# Changing a minibinder against a MobA-like NTP transferase domain-containing protein

The target is a MobA-like NTP transferase domain-containing protein.

Target sequence: MKNSDYKVLITTSGTGSRLGDLTKNTNKVLVLINNKPIIYYLLKSYPIDVSVVITLGYLGSQVKEFLVKNFPKRKFEFAIVDNYEGPGSSLGYSLLQAKEHLQCPFIYQACDTIVVDPIPQPDHNWIGGYVADWPKSDLILDQYRTHTVNNGKIVILNEKGIKAFDSVHIGLDGIHDYQSFWKNLEDIYKADWLNSGLSEVHVLENMIKQGTDFQWMPFPVWLDTGNPSALEKTRNFLKAVEL

Starting binder: DFLEWYHKMSEKDRDKMGSAAMENADLAMRLAAIEDSGDSSPEARAEAASFRRRMAELKEEMLRLKNQ

Predicted complex (target, then binder):
Amino acid sequence: MKNSDYKVLITTSGTGSRLGDLTKNTNKVLVLINNKPIIYYLLKSYPIDVSVVITLGYLGSQVKEFLVKNFPKRKFEFAIVDNYEGPGSSLGYSLLQAKEHLQCPFIYQACDTIVVDPIPQPDHNWIGGYVADWPKSDLILDQYRTHTVNNGKIVILNEKGIKAFDSVHIGLDGIHDYQSFWKNLEDIYKADWLNSGLSEVHVLENMIKQGTDFQWMPFPVWLDTGNPSALEKTRNFLKAVEL
Amino acid sequence: DFLEWYHKMSEKDRDKMGSAAMENADLAMRLAAIEDSGDSSPEARAEAASFRRRMAELKEEMLRLKNQ
């Protein structure tokens, strides 16, 4: 697949409230880890000539101005999210605002999800899953959805708190069948638009129920930046590997 | 810069490096929690010393992987 044949979607439109004062005046993707903003670490996973679609909501002008100034050789497309905290807002609503930019295969990445291993192209459908040495992990598993895998395919996106699983859902997905993705998202939003918890997971569940195959893509390193404790652990990882 | 050299490693060596760095980060968090608690009991001191020793081993392993 050529780099011009797909795009990356990074959702930055939310308020980042779990980061407390760190996001009071700063969009979460501009929060610094070792003197680099989170968005720097996300973009490093992708070739410079791959187009990146950014949803803009909370402090959106701050994000846009920063990206244009600091990554002038990258190709950005901006989708304005006019409702990121009122009734009808959700990750699902924010994704819908990017639909016109993503009439091609794409990679969805939650802006609080950093990985360090290579991210595959969306030349097929895949779902990223975190696989740890669980006895040594401090992860609070009740807070996350997880995966049941069979023959290298995701067969169930488990609800939170399921004890038997193969990997943790991290919000990093390859969407080859983008037409089915957008159709399902529109249908789900029309049916349940007041649900502030609507996310890409619900779209993936429907696609799986409809017979779409999603290859399991395990990631042995997942650097979460969604809360202060995870952010500090991420800082420690990045310091250790840079020596 | 980190990803540039990291992606040149074999999958096996990336797994070793990633695993070592994840364990080191977890131990750093646990060590900081002991230090912030103010617990100076012999048991807390012994646990902190154990974490520091393991972190030193992990750092040496990461250096060997980086310099091969």

All structures and binding outcomes here are predicted from computed models, not measured.

## F2→N/L3→W

What happens when the binder's first helix takes F2→N/L3→W?

The mutant is predicted to bind more weakly than the starting design, which remains the parent. F2 lies against the target's V116 and V241, whereas N2 only grazes the target's K44. W3 keeps leucine's contacts with target K44 and V116 and adds L238 and V241. Losing the phenyl ring may outweigh that gain, but neither change is tested alone.

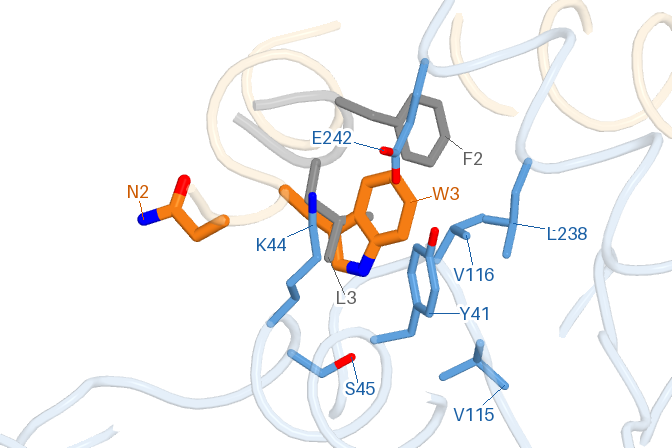
F2→N/L3→W near target K44, V116 and L238, with old side chains gray, new ones orange and target residues blue. In every panel, a dashed line is a polar contact in that particular model; the discussion ignores those that don't recur across predictions.

## Y6→D/R14→K

How does the binder fare with Y6→D/R14→K, in helices 1 and 2?

The predicted effect is strongly negative. In the parent, Y6 rests on target V116, while R14 forms a salt bridge with target D117 and touches P118. The mutant cannot be placed reliably, so its contacts are unknown. Aspartate may be repelled by D117, and lysine may be a poor substitute for arginine's broad guanidinium group.

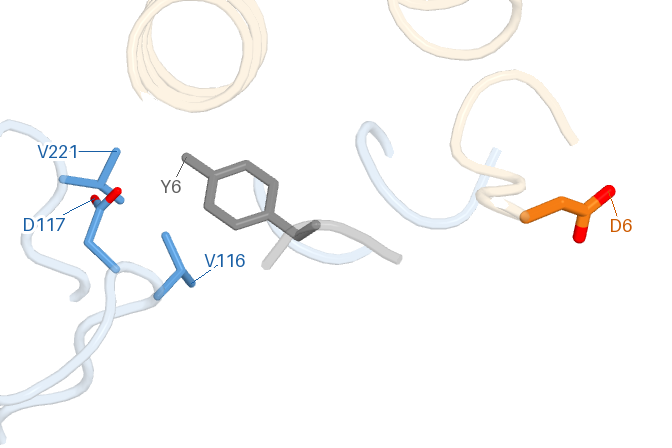
Y6→D, laid onto the parent's pose, near target V116, D117 and V221.

## L63→Q

Does L63→Q, in the binder's third helix, make a difference?

This mutant is predicted to bind more weakly. L63 only brushes target L243, and glutamine makes no lasting target contact. Binder R14 also loses its packing against target P118. A polar amide may suit this spot less than a hydrocarbon, though so light a contact explains little.

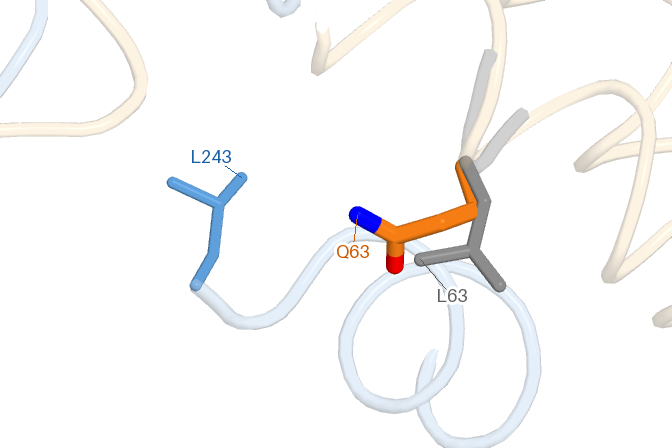
L63→Q beside target L243.

## L3→R

What follows from L3→R in the binder's first helix?

The mutant is predicted to bind much more tightly and becomes the parent. Leucine rests against target K44 and V116; arginine hydrogen-bonds to the target's S45 and to the backbone of Y41 and V115. Its length and hydrogen-bond donors probably let it satisfy polar groups that leucine cannot. Elsewhere, binder Y6 gains a hydrogen bond to target D117, and binder D1 and W5 meet target K44 and L243, respectively.

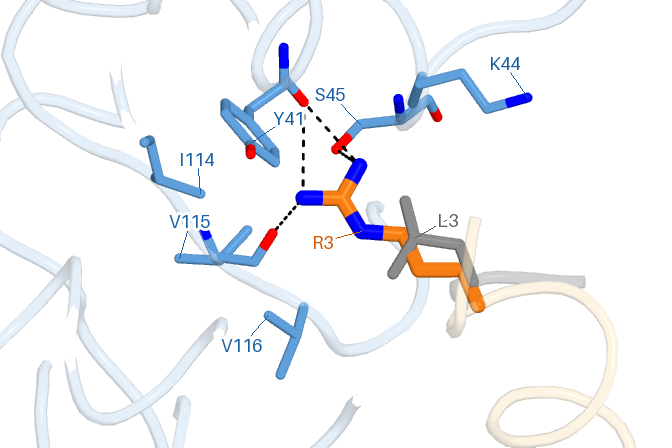
L3→R among target Y41, K44, S45, V115 and V116.

## N24→Q

What does lengthening an amide in binder helix 2 with N24→Q do?

Its predicted effect is strongly negative, so the parent keeps N24. Asparagine sits against target A240, and the glutamine mutant has no trustworthy bound model. The extra methylene may be hard to accommodate, but the contacts do not explain a loss this large.

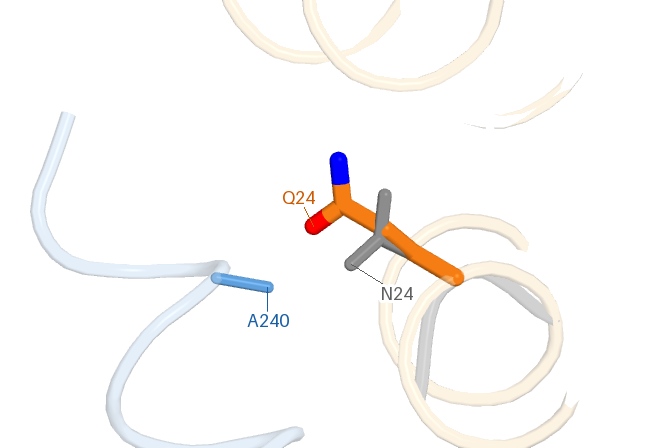
N24→Q, overlaid on the parent's pose, beside target A240.

## M17→F

How does binder helix 2 respond to M17→F?

The predicted effect is strongly positive, and F17 joins R3 in the parent. Methionine scarcely reaches target L243, while phenylalanine packs against both V241 and L243. A broad, rigid ring plausibly covers these aliphatic side chains better. Binder M22 also gains contact with target Y130 and W134, although binder N24 leaves target A240.

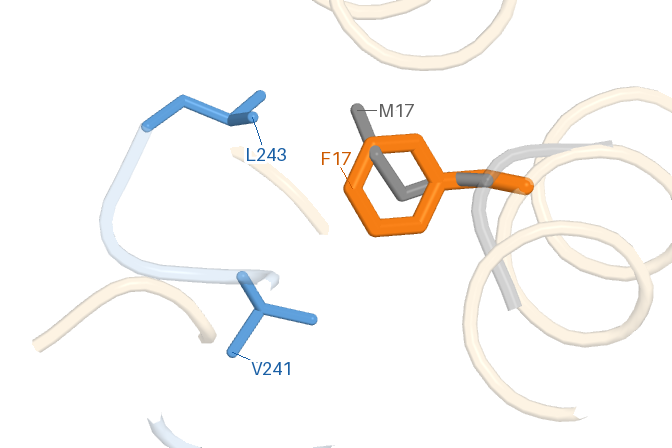
M17→F with target V241 and L243.

## A28→S

Does adding a hydroxyl to binder helix 2 with A28→S matter?

Predicted binding is about the same, and the parent stands. Alanine packs against target N236, which serine only skims. Binder D26 gains a salt bridge to target K233, while binder R3 loses its hydrogen bond to the target's V115 backbone. These shifts may offset each other.

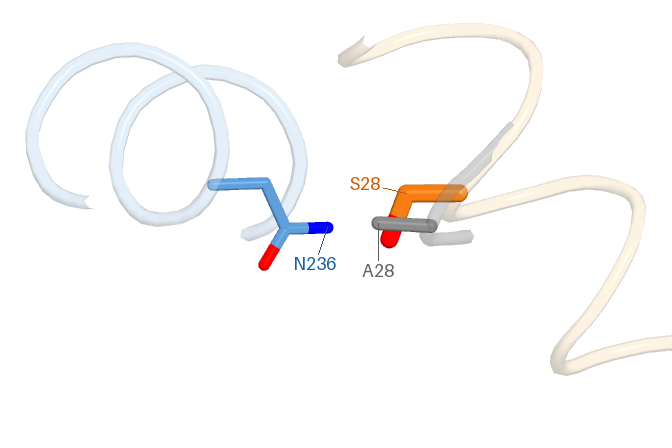
A28→S next to target N236.

## H7→F

What comes of exchanging rings with H7→F in binder helix 1?

The mutant is predicted to bind far more weakly. Histidine hydrogen-bonds to the backbone of target V116 and leans on P118. Phenylalanine touches target D117 and P118 but has no ring nitrogen to make that bond, a likely reason for the loss. Binder F17 and K66 also lose contact with target L243.

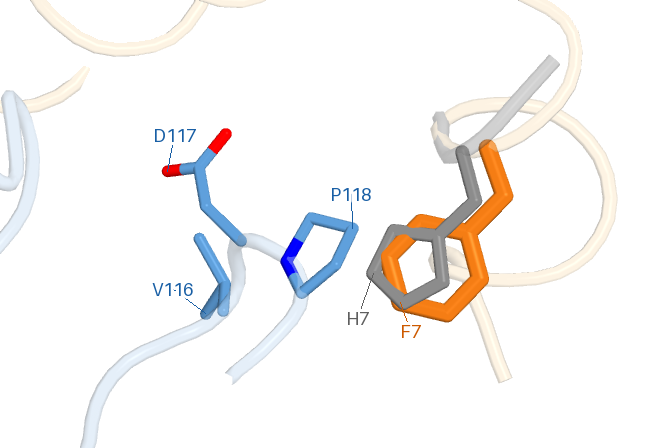
H7→F beside target V116, D117 and P118.

## G18→M/L63→Y

How do the larger side chains of G18→M/L63→Y fare in binder helices 2 and 3?

Together they have a strongly negative predicted effect. G18 makes only glancing contact with target V221 and F237; methionine packs against both and V116. L63, which in this parent rests on target L243, gives way to a tyrosine that hardly meets it. Binder Y6, R14 and D15 lose packing against target D117, P118 and P220, respectively. Methionine may wedge the surfaces apart, though tyrosine's share cannot be separated.

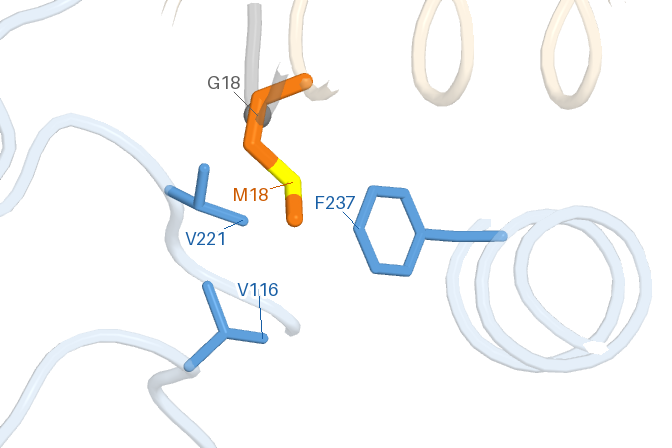
G18→M near target V116, V221 and F237.

## L63→V

What if binder position 63 shrinks instead, with L63→V?

The predicted effect is neutral, and L63 stays. Valine touches target L243 as leucine does, while binder D15 comes near the like-charged target D117. Set beside the glutamine mutant, this suggests that aliphatic character matters more here than exact length.

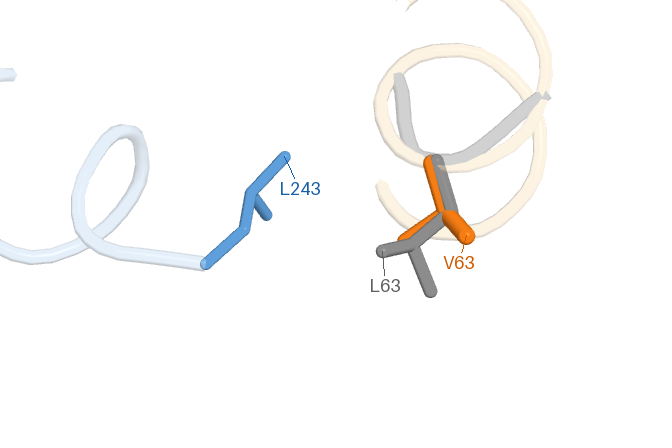
L63→V beside target L243.

## D26→S

What does removing a charge from binder helix 2 with D26→S do?

The mutant is predicted to bind about as tightly as the parent and is not kept. Aspartate sits near the target's similarly charged D138, whereas serine hydrogen-bonds to target D138 and K233. However, binder R54 now approaches the positive target K136, and binder M22 and E23 lose target W134, perhaps cancelling the local benefit.

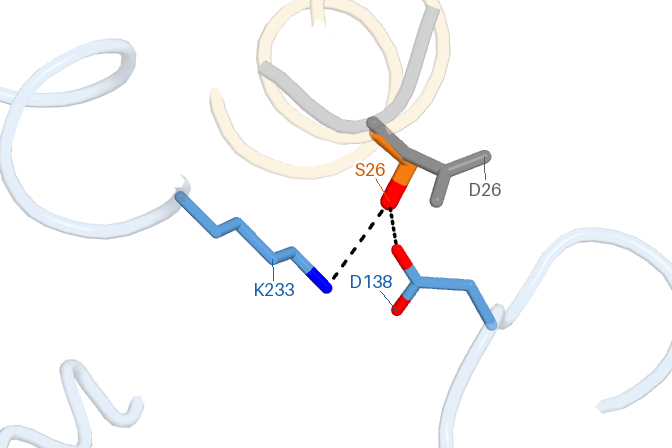
D26→S with target D138 and K233.

## R14→D/M22→L

How does R14→D/M22→L, within helix 2, affect the binder?

It is predicted to bind much more weakly. In the parent, R14 pairs with target D117, and M22 contacts target Y130, W134, V221 and F237. No dependable pose emerges for the mutant. Aspartate could turn the salt bridge into repulsion, and branched leucine may fit less well than flexible methionine; either could contribute.

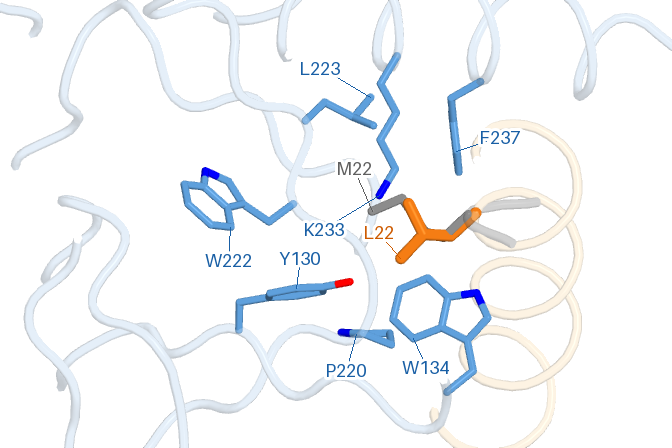
M22→L, placed on the parent's pose, near target Y130, W134 and F237.

## E23→K

Does reversing a charge in binder helix 2 with E23→K shift the prediction?

Predicted binding is essentially unchanged, so E23 remains. Both side chains lie against target W134, suggesting that this contact depends on their methylene groups more than their charge. Binder L63 loses contact with target L243 at no evident cost.

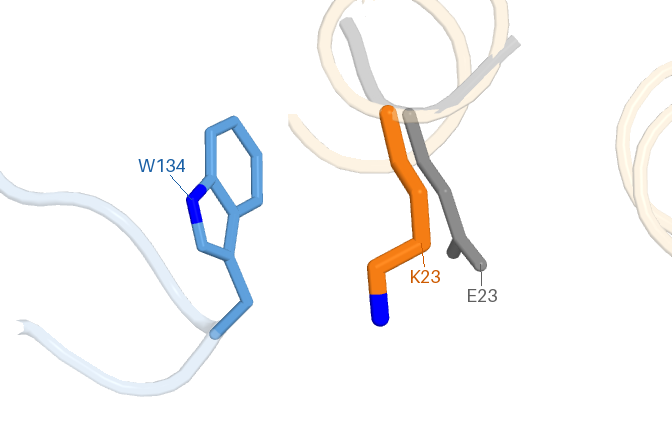
E23→K next to target W134.

## R14→Y

What happens with R14→Y alone in binder helix 2?

The predicted effect is large and negative. Arginine bridges to target D117 and packs against P118, while the tyrosine mutant cannot be positioned with confidence. A ring could cover proline but offers aspartate no positive charge. The earlier lysine and aspartate mutants also fit a need for arginine itself, although each carries a second change.

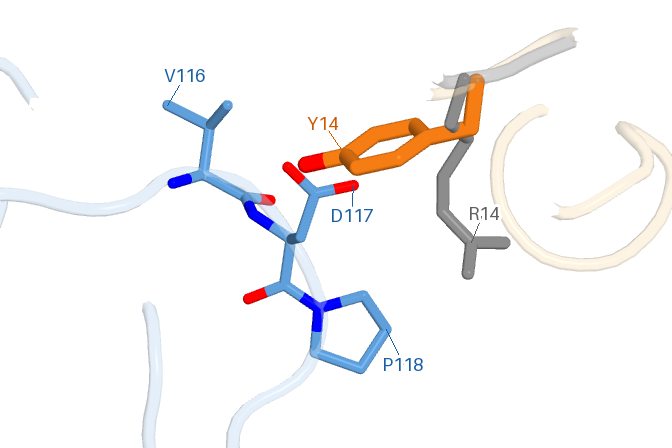
R14→Y, superimposed on the parent's pose, near target V116, D117 and P118.

## H7→W/M29→V

What results from H7→W/M29→V in binder helices 1 and 2?

The mutant is predicted to bind more tightly, and both changes enter the parent. Tryptophan keeps histidine's hydrogen bond to the target's V116 backbone and its contact with P118, and also reaches S45. Unlike phenylalanine, it has a ring NH, which may explain their different outcomes. V29 retains target E232 and K233 but gives up S229. Binder M62 gains target A240, while binder Y6 loses its hydrogen bond to target D117. Neither change can be credited alone.

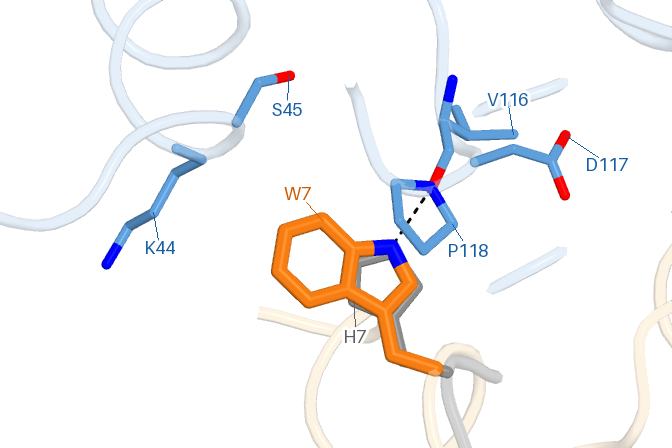
H7→W among target S45, V116, D117 and P118.

## F51→H

How does F51→H in binder helix 3 compare with this parent?

The predicted effect is negligible, and F51 is retained. Neither residue holds a consistent contact with the target, which probably explains the indifference. Elsewhere, target K136 gains a salt bridge with binder E23 but also a like-charged neighbour in binder R54.

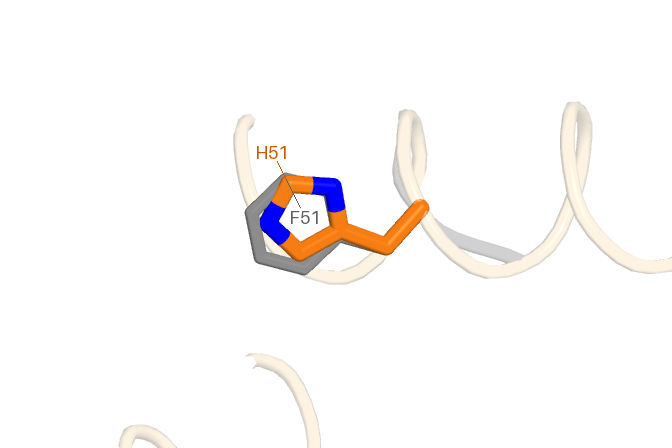
F51→H, with no target residue close enough to draw.

## L3→R/H7→W/M17→F/M29→V

The best design carries L3→R/H7→W/M17→F/M29→V. It is predicted to bind far more tightly than the start, with a confidently modelled interface.

Final binder: DFREWYWKMSEKDRDKFGSAAMENADLAVRLAAIEDSGDSSPEARAEAASFRRRMAELKEEMLRLKNQ

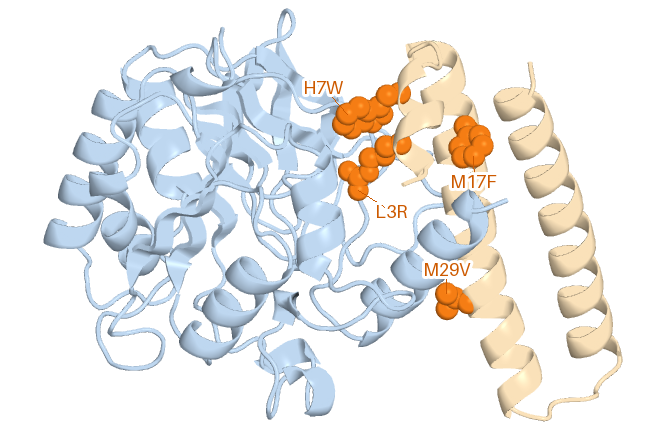
The final complex, with the target pale blue, the binder pale orange and the changed side chains as orange spheres.

## What this target wants from a binder

Around the target's S45 and its V115–P118 loop, the predictions favor specific polar contacts. These come from arginine at binder position 3 for hydrogen bonds, arginine at 14 to pair with target D117, and a ring with an NH at 7, tryptophan in the best design, to meet the target's V116 backbone.

Elsewhere they favor nonpolar packing: binder F17 against target V241 and L243, binder A21 and M22 against target F237, and leucine or valine at binder position 63. The binder's aromatic F2 and Y6 appear worth keeping against target V116, though neither is changed alone. Binder positions 23, 26, 28 and 51 tolerate the changes tried, without predicted gain.

On the binder, the predictions argue against replacing R14, removing the hydrogen-bond donor at 7, and putting glutamine at 24 or 63. Added bulk at G18 is also suspect, on the evidence of a double mutant that packs more locally yet is predicted to bind much more weakly.